# Mutating an antibody against a methyltransferase domain

A lone tryptophan sits in a β-strand of the target, a methyltransferase domain-containing protein from Lactobacillales. That strand, its neighbours, nearby loops and a lysine-rich helix formed the site for an antibody Fv. All structures and outcomes here were predicted, and none was tested experimentally.

Target: YSILISKIIEIIKKYEIKTKNNVIDVGTGEGYILNEISKTFLGENEFLGIDIAKEGVKKAAKSYKNINWLVADLADIPVMNGNVDFLINVLSPSNYDEFKRVLDKEGKLIKIIPNSDYFYQFPLFI

Starting antibody: VH: QVQLVQSGAEVKKPGESLKISCKGSGYSSLNSFIGWVRQKPGKGLEWVGIIMMQIIIIRYSPSFQGLVTFSADKSSSTAYLQWSSLQASDTAIYYCARRENLQDEDPTEVWGQGTTVTVSS VL: QSVLTQPPSASGTPGQRVTISCSGGSSNSDDDDVNWYQQLPATAPKLLIYNDDERESGVSDRFSGSKSGTSASLAISGLQSVDEADYFCAAQKDPFSGTLFGGGTKLTVL

This is the structural model for those sequences.
Amino acid sequence: YSILISKIIEIIKKYEIKTKNNVIDVGTGEGYILNEISKTFLGENEFLGIDIAKEGVKKAAKSYKNINWLVADLADIPVMNGNVDFLINVLSPSNYDEFKRVLDKEGKLIKIIPNSDYFYQFPLFI
Amino acid sequence: QVQLVQSGAEVKKPGESLKISCKGSGYSSLNSFIGWVRQKPGKGLEWVGIIMMQIIIIRYSPSFQGLVTFSADKSSSTAYLQWSSLQASDTAIYYCARRENLQDEDPTEVWGQGTTVTVSS
Amino acid sequence: QSVLTQPPSASGTPGQRVTISCSGGSSNSDDDDVNWYQQLPATAPKLLIYNDDERESGVSDRFSGSKSGTSASLAISGLQSVDEADYFCAAQKDPFSGTLFGGGTKLTVL
């Protein structure tokens, strides 16, 4: 995880334009990855972890009280249009229509997909 | 001490607009989830929806979708519930409630005192 | 549309134990967390029990919650006149999937 976490942090630092960004982790599980990312950005950015698995989200909320955690279906992400600056999706199912809906026009999708290595992806349109 | 103070009672006519407030104090703005609950005279409790101020997270009950609008002012820690056109059936007490960290197994839940809305011709 | 059914009224005498039921008609109520609220006349609801059987901080241990299958119960032991109020059960999978309230039970202390 440390290499993956470091890469995600590097991408956020490279592409952040605002001093205060909204960062959402879709498929956050028990929240370990998002919590580790948040430590680098203390006090500036807003962090939200979302997963459909209630037990993992409850554990994340109990473990990491400085981050918001929600149980939600990725078919209906409870975030208003255009409010997300960075959307993180690590080895989890995607809903591109919902990701596009919640991402700001300048927002970035950081998607990690399985193979012998991993990739990240940015939205190709404005 | 966490507190929610709601705006005063309202007497309105059908078709008028209305915006009522729920002002919070004594808590961190980072975890400000405000739920809204309606109680018609002599009736039970009905969930209207929830708003989070930090990332503008809003969910309406299906029964209220398109009938009300939530908004918030993070700088004043105030959540709002509003109607563009009131109906007599909107006559009720409207409560706001706050829970710190919605998924915490030991939640602290605080309710406002309620705002009575009377809609009559 | 799911419905939580509560008896419209209940009664007891001081010192007795009273149980208020709350039943759902679907499999969703098996997986849902059940909360219980007390509402004194002309006041806001107060959370008593969350997560089926957990007592909120500051709530007397005379109040207890339980759930079995699609049914939930609030028990009040050592009944006191100050317990006279309306009691609501509520079910939710999570705050953003919505909260379903029961119709309420008016408890009278005789």

Numbering is sequential along each chain. Antibody residues are labelled heavy or light, and all others belong to the target. Each mutant was built on and compared with the baseline, the best design so far.

## Heavy Arg59Asp, Gln103Asn and Asp104Glu

Heavy Arg59 in CDR-H2 formed a salt bridge with Asp76. In CDR-H3, heavy Gln103 rested against Val57 and heavy Asp104 paired with Lys65. The sequence containing these mutations was predicted to bind more loosely. No reliable pose emerged, but placing an acid opposite Asp76 may have turned attraction into repulsion.

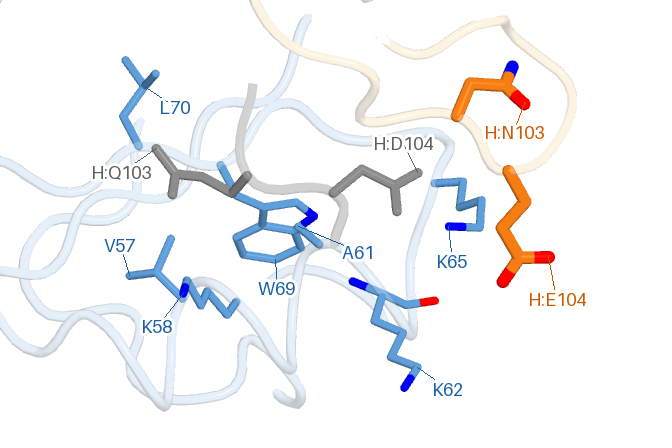
Heavy Gln103Asn and Asp104Glu near Val57 and Lys65, with old side chains gray, new ones orange and target residues blue. Dashes in these pictures mark polar contacts in a single prediction; the text follows the consensus of the predictions, so the two can differ.

## Heavy Phe33Met; light Asp33Asn and Phe96Asp

Heavy Phe33 in CDR-H1 contacted Asn68 and Leu70, light Asp33 in CDR-L1 paired with Lys54 and Lys58, and light Phe96 in CDR-L3 covered Leu70 and Pro78. With these mutations, the complex was expected to be less stable. Its geometry was uncertain, though removing a complementary charge and bringing an acid to a hydrophobic patch were both plausible costs.

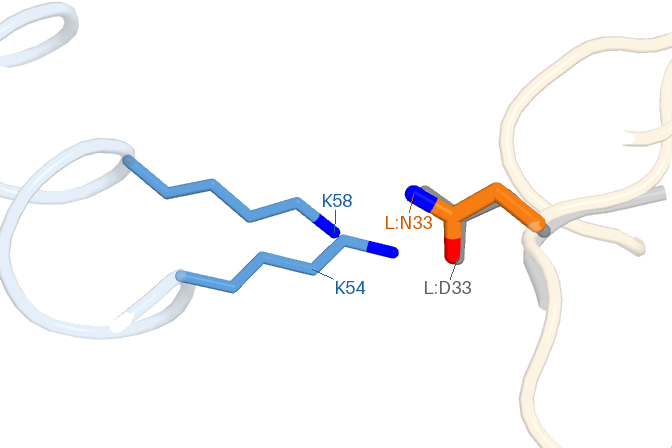
Light Asp33Asn beside Lys54 and Lys58.

## Heavy Leu30Thr, Ile57Val and Asp106Glu

Heavy Ile57 in CDR-H2 lay against Leu48, Pro78 and Val79, while heavy Leu30 and heavy Asp106 lacked steady contacts. The mutations rendered the antibody a far more potent predicted binder, and it became the baseline.

The pose shifted: heavy Val57 met Leu70 and Pro78, heavy Thr30 reached Asn66, and heavy Glu106 stayed unengaged. Heavy Asn31 gained hydrogen bonds to Asn68 and the Trp69 backbone. The smaller side chains may have let CDR-H1 settle against the strand.

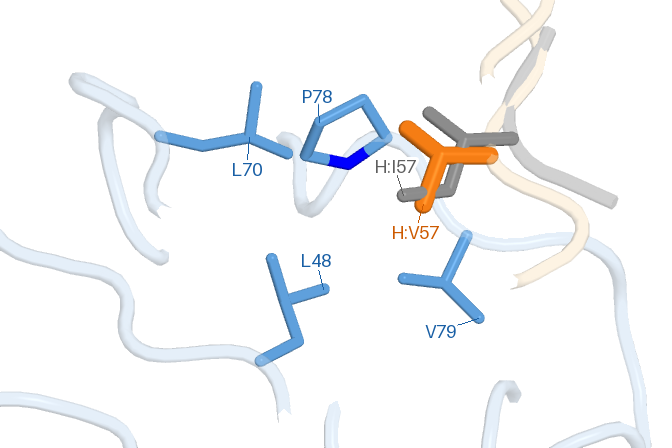
Heavy Ile57Val among Leu48, Leu70, Pro78 and Val79.

## Heavy Asn31Trp, Phe33Ala and Ile56Met

Heavy Asn31 bonded to Asn68 and Trp69, heavy Phe33 touched Leu70, and heavy Ile56 touched Met80. The model indicated a weakened interface. In a shifted pose, heavy Trp31 lay against Ile67 and Asn68 without those bonds, and heavy Ala33 lost contact. These losses probably outweighed a backbone hydrogen bond from heavy Met56 to Met80.

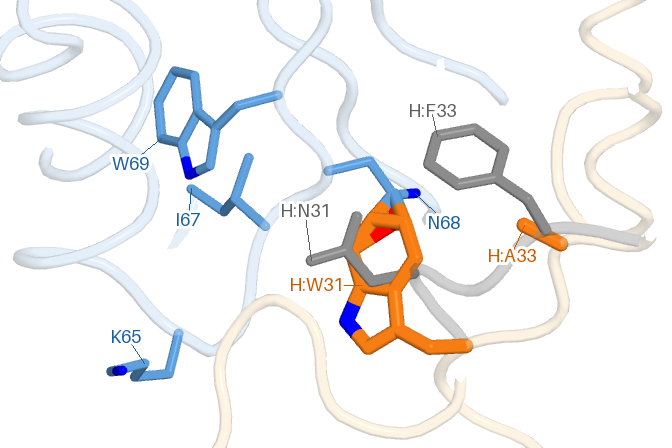
Heavy Asn31Trp and Phe33Ala near Ile67, Asn68 and Trp69.

## Heavy Val57Ala and Leu102Gly; light Asp94Met

Heavy Val57 contacted Leu70 and Pro78, heavy Leu102 leaned on Lys58, and light Asp94 grazed Val71. Swapping in these mutations left predicted binding about the same, and the baseline stood. The pose moved, and heavy Ala57 made only glancing contacts. Heavy Gly102 bonded to Lys65 through its backbone and light Met94 settled on Val71, perhaps offsetting the lost heavy Asn31 bonds.

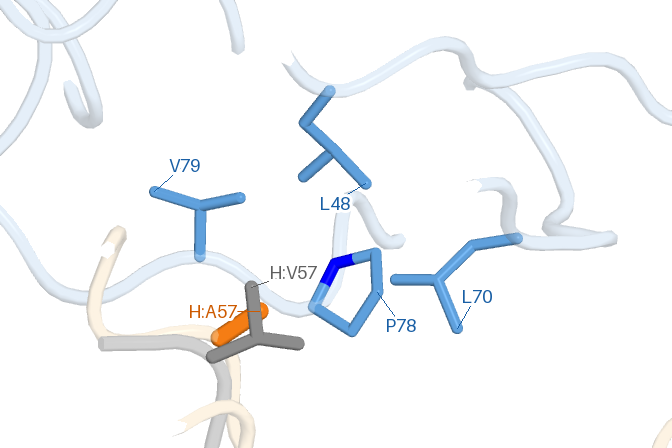
Heavy Val57Ala among Leu48, Leu70, Pro78 and Val79.

## Heavy Asn31Phe, Ile56Tyr and Val57Asn

Heavy Asn31 held the strand, heavy Ile56 met Met80, and heavy Val57 faced Leu70 and Pro78. This sequence was predicted to bind far more loosely. No dependable pose was found, but phenylalanine's side chain cannot reproduce asparagine's hydrogen bonds, and a polar amide probably suited the hydrophobic patch poorly.

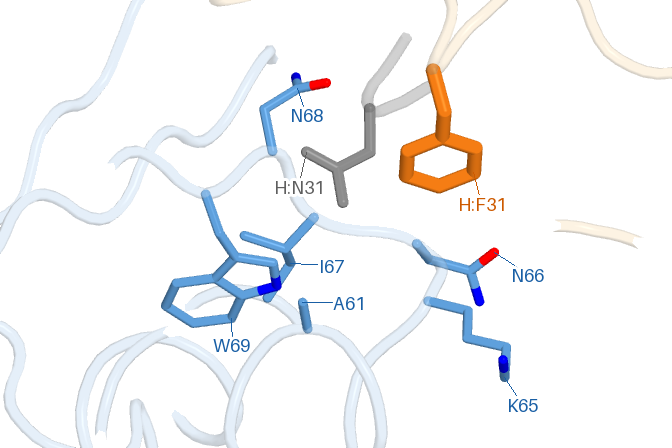
Heavy Asn31Phe near Asn68 and Trp69.

## Heavy Phe33Tyr and Asn101Ser; light Phe96Leu

Both phenylalanines touched Leu70, light Phe96 also reached Pro78, and heavy Asn101 in CDR-H3 bonded to the Trp69 backbone. Once the antibody acquired these mutations, the modelled complex was less stable. Heavy Ser101 lost contact, heavy Tyr33 only skimmed the strand, and light Leu96 kept Leu70 alone. A looser hold on both strand and patch was the likely cause.

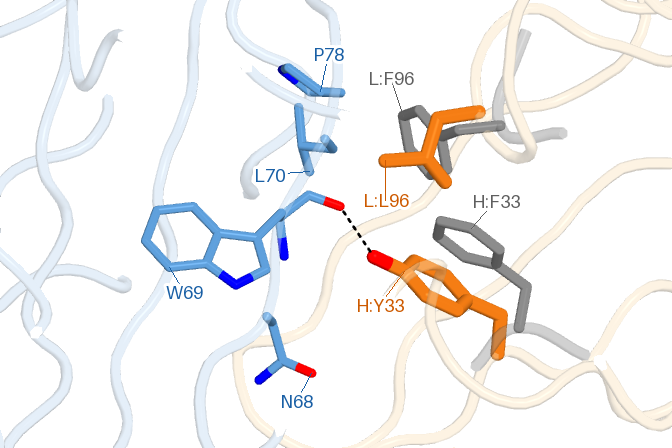
Light Phe96Leu and heavy Phe33Tyr near Asn68, Leu70 and Pro78.

## Heavy Gln54Ser and Ile56Pro; light Thr99Arg

In CDR-H2, heavy Gln54 rested on Asn68 and heavy Ile56 on Met80; light Thr99 had no steady partner. These mutations made the antibody a far more potent predicted binder and were carried forward.

Heavy Ser54 hydrogen-bonded to Asn68. Heavy Pro56 contacted Met80 and Asn83 and formed a backbone bond with Met80, while light Arg99 remained unengaged. Proline restricts backbone rotation, so it may have held its carbonyl ready to accept that bond.

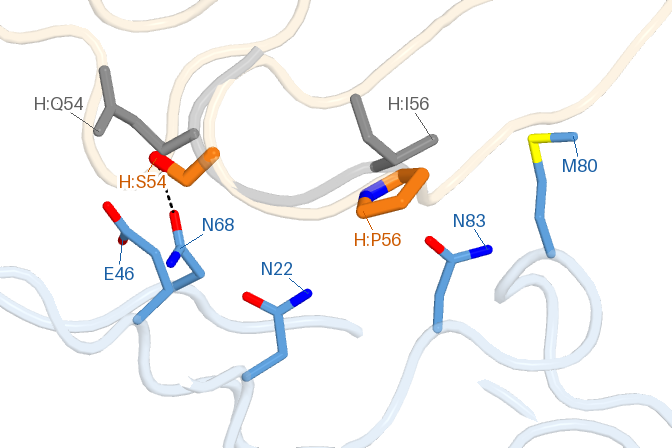
Heavy Ile56Pro and Gln54Ser near Asn68, Met80 and Asn83.

## Heavy Thr30Ser and Ser54Gly; light Asp33Val

Heavy Thr30 touched Asn66 and Ile67, heavy Ser54 bonded to Asn68, and light Asp33 now merely brushed Lys54. The model reported a much weaker interface. Heavy Ser30 kept only Asn66, heavy Gly54 lost the hydrogen bond, and light Val33 found no partner. The backbone bond from heavy Ile58 to Pro78 also vanished, possibly because glycine loosened the loop.

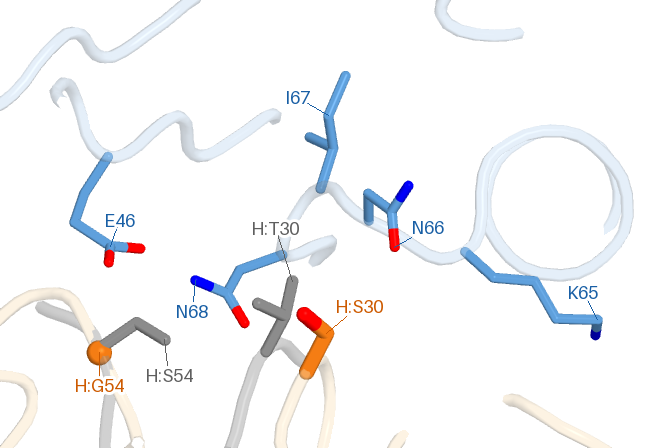
Heavy Thr30Ser and Ser54Gly near Asn66, Ile67 and Asn68.

## Heavy Ile58Thr, Asn101Gln and Leu102Asp

Heavy Ile58 bonded to Pro78 and touched Met80, heavy Asn101 bonded to Trp69, and heavy Leu102 covered Val57 and Lys58. With all three swapped, the antibody ended up a far weaker predicted binder. Heavy Thr58 kept its backbone bond but lost Met80, and heavy Gln101 touched Trp69 without bonding. A salt bridge from heavy Asp102 to Lys65 apparently could not compensate.

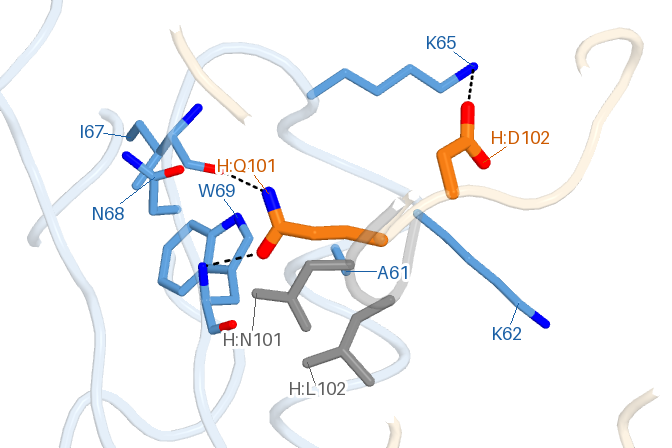
Heavy Leu102Asp and Asn101Gln near Lys65 and Trp69.

## Heavy Phe33Val; light Asp31Ile and Asp94Phe

Heavy Phe33 grazed Trp69 and Leu70, light Asp94 grazed Val71, and light Asp31 had no steady contact. The mutant sequence was predicted to bind far more loosely. The new side chains made little or no contact, and the pose shifted, pulling heavy Thr30 off Asn66 and Ile67. Seemingly marginal residues may therefore have helped position the loops.

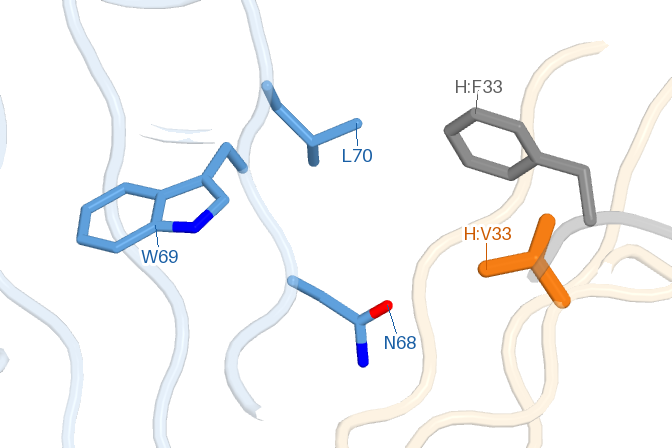
Heavy Phe33Val beside Asn68, Trp69 and Leu70.

## Heavy Met52Leu, Val57Ala and Gln103Gly

Heavy Met52 spanned Leu48 and Asn68, heavy Val57 touched Pro78, and heavy Gln103 bonded to the Ala61 backbone. Given these mutations, the complex was expected to be less stable. Heavy Leu52 kept only Asn68, and the alanine and glycine scarcely reached the target, suggesting that too much packing had been removed.

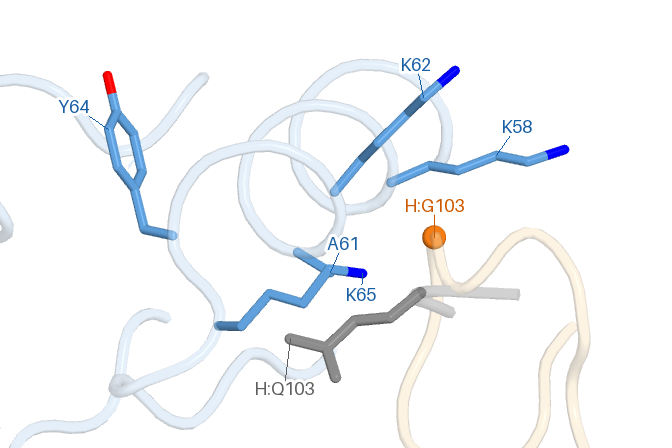
Heavy Gln103Gly near Ala61, Lys62 and Lys65.

## Heavy Thr30Ile and Phe33Asp; light Asp33Leu

Heavy Thr30 sat against Asn66 and Ile67, heavy Phe33 skimmed the strand, and light Asp33 brushed Lys54. The mutations rendered the antibody far less potent in predicted binding. In the shifted pose, light Leu33 met Lys58 and Lys62, but heavy Ile30 left its site and heavy Asp33 had no partner. Losing both hydrogen bonds to the Trp69 backbone probably mattered.

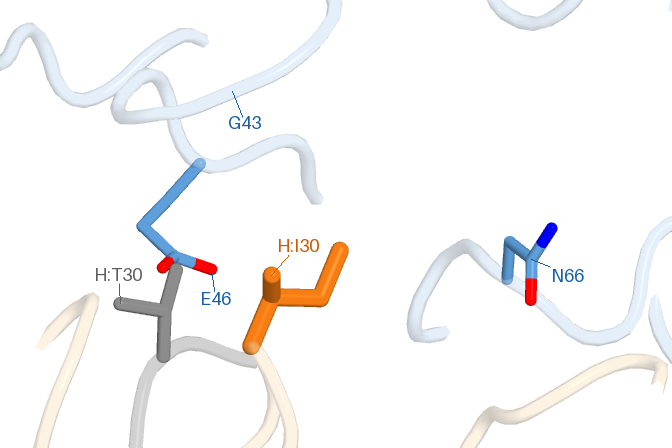
Heavy Thr30Ile with Gly43, Glu46 and Asn66.

## Heavy Phe33Gln, Ser54Asp and Pro56Ile

Heavy Phe33 lightly touched Trp69 and Leu70, heavy Ser54 bonded to Asn68, and heavy Pro56 bonded to Met80. According to the model, the interface weakened greatly. Heavy Gln33 grazed Leu70, and heavy Ile56 kept the packing but lost the backbone bond. Heavy Asp54 lay close to Glu46, where like charges probably repelled.

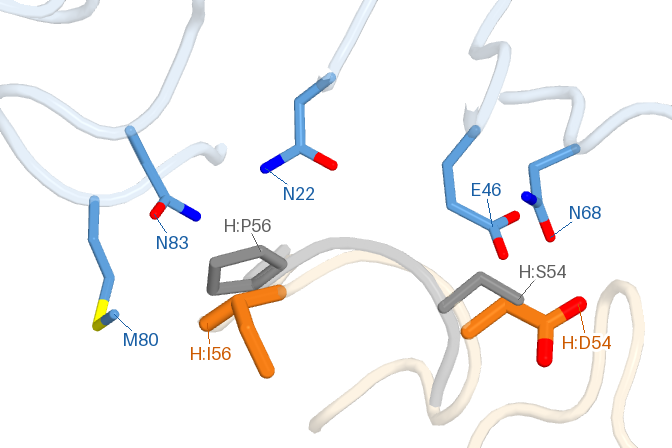
Heavy Pro56Ile and Ser54Asp near Glu46, Asn68 and Met80.

## Heavy Ser54Asn and Ile55Asn; light Phe96Leu

Heavy Ser54 bonded to Asn68, heavy Ile55 nestled among Asn22, Glu46 and Leu48, and light Phe96 covered Leu70 and Pro78. These swaps produced a far weaker predicted binder. Light Leu96 kept both partners, and heavy Asn55 took over the Asn68 bond. However, heavy Pro56 lost its Met80 packing and heavy Ile58 its Pro78 bond, suggesting that CDR-H2 sat less well.

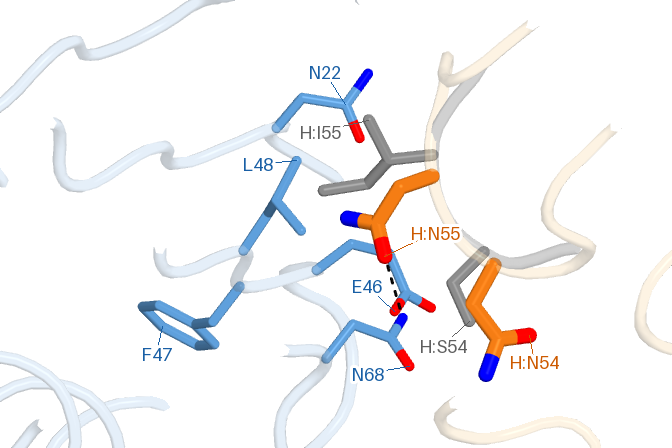
Heavy Ile55Asn and Ser54Asn near Glu46, Leu48 and Asn68.

## Heavy Arg59Asn and Gln103Tyr; light Phe96Glu

Heavy Arg59 now only grazed Pro78, heavy Gln103 held Ala61, and light Phe96 lay on Leu70 and Pro78. The sequence containing these mutations was predicted to bind more loosely. Heavy Tyr103 reached Val57, Leu70 and the Val71 backbone, but heavy Asn59 lost contact and light Glu96 hardly engaged. Uncovering the hydrophobic patch and losing the salt bridge from heavy Asp104 to Lys62 probably outweighed the gains.

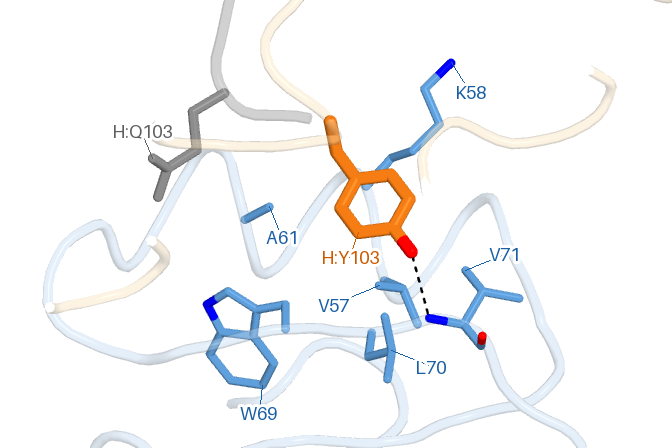
Heavy Gln103Tyr near Val57, Ala61, Leu70 and Val71.

## The best design

The best design combined heavy Leu30Thr, Gln54Ser, Ile56Pro, Ile57Val and Asp106Glu with light Thr99Arg. It had a confidently modelled interface and was predicted to bind far better than the starting antibody.

Final antibody: VH: QVQLVQSGAEVKKPGESLKISCKGSGYSSTNSFIGWVRQKPGKGLEWVGIIMMSIPVIRYSPSFQGLVTFSADKSSSTAYLQWSSLQASDTAIYYCARRENLQDEEPTEVWGQGTTVTVSS VL: QSVLTQPPSASGTPGQRVTISCSGGSSNSDDDDVNWYQQLPATAPKLLIYNDDERESGVSDRFSGSKSGTSASLAISGLQSVDEADYFCAAQKDPFSGRLFGGGTKLTVL

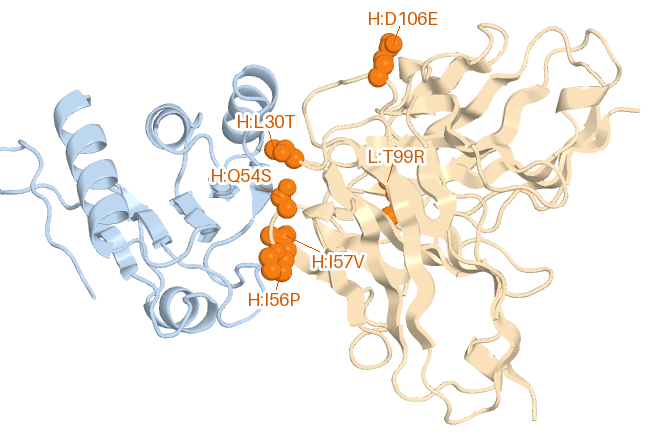
The final complex, with the target pale blue, the antibody pale orange and side chains that differ from the start as orange spheres.

## What this target wants

Because mutations came in threes, single-position preferences remain inferences. The predictions favored compact polar side chains along Asn66 to Trp69: threonine at heavy 30 for packing, and asparagines at heavy 31 and 101 and serine at heavy 54 for hydrogen bonds.

Around Leu48, Leu70, Pro78 and Met80, they favored nonpolar residues: heavy Met52, Ile55, Pro56, Val57 and Ile58, together with light Phe96. Heavy Pro56 and heavy Ile58 also supplied backbone bonds. At the edges, heavy Leu102 and heavy Gln103 met the helix, heavy Asp104 and heavy Glu105 paired with Lys62 and Lys65, and heavy Lys74 paired with Glu46.

The predictions disfavored acids near Glu46 or the hydrophobic patch, aromatics at heavy 31, and asparagine at heavy 55 or 57. Every mutant replacing heavy Phe33 also fared worse, even where its contacts were slight. New contacts elsewhere generally failed to repay the loss of hydrogen bonds to Asn68 and Trp69.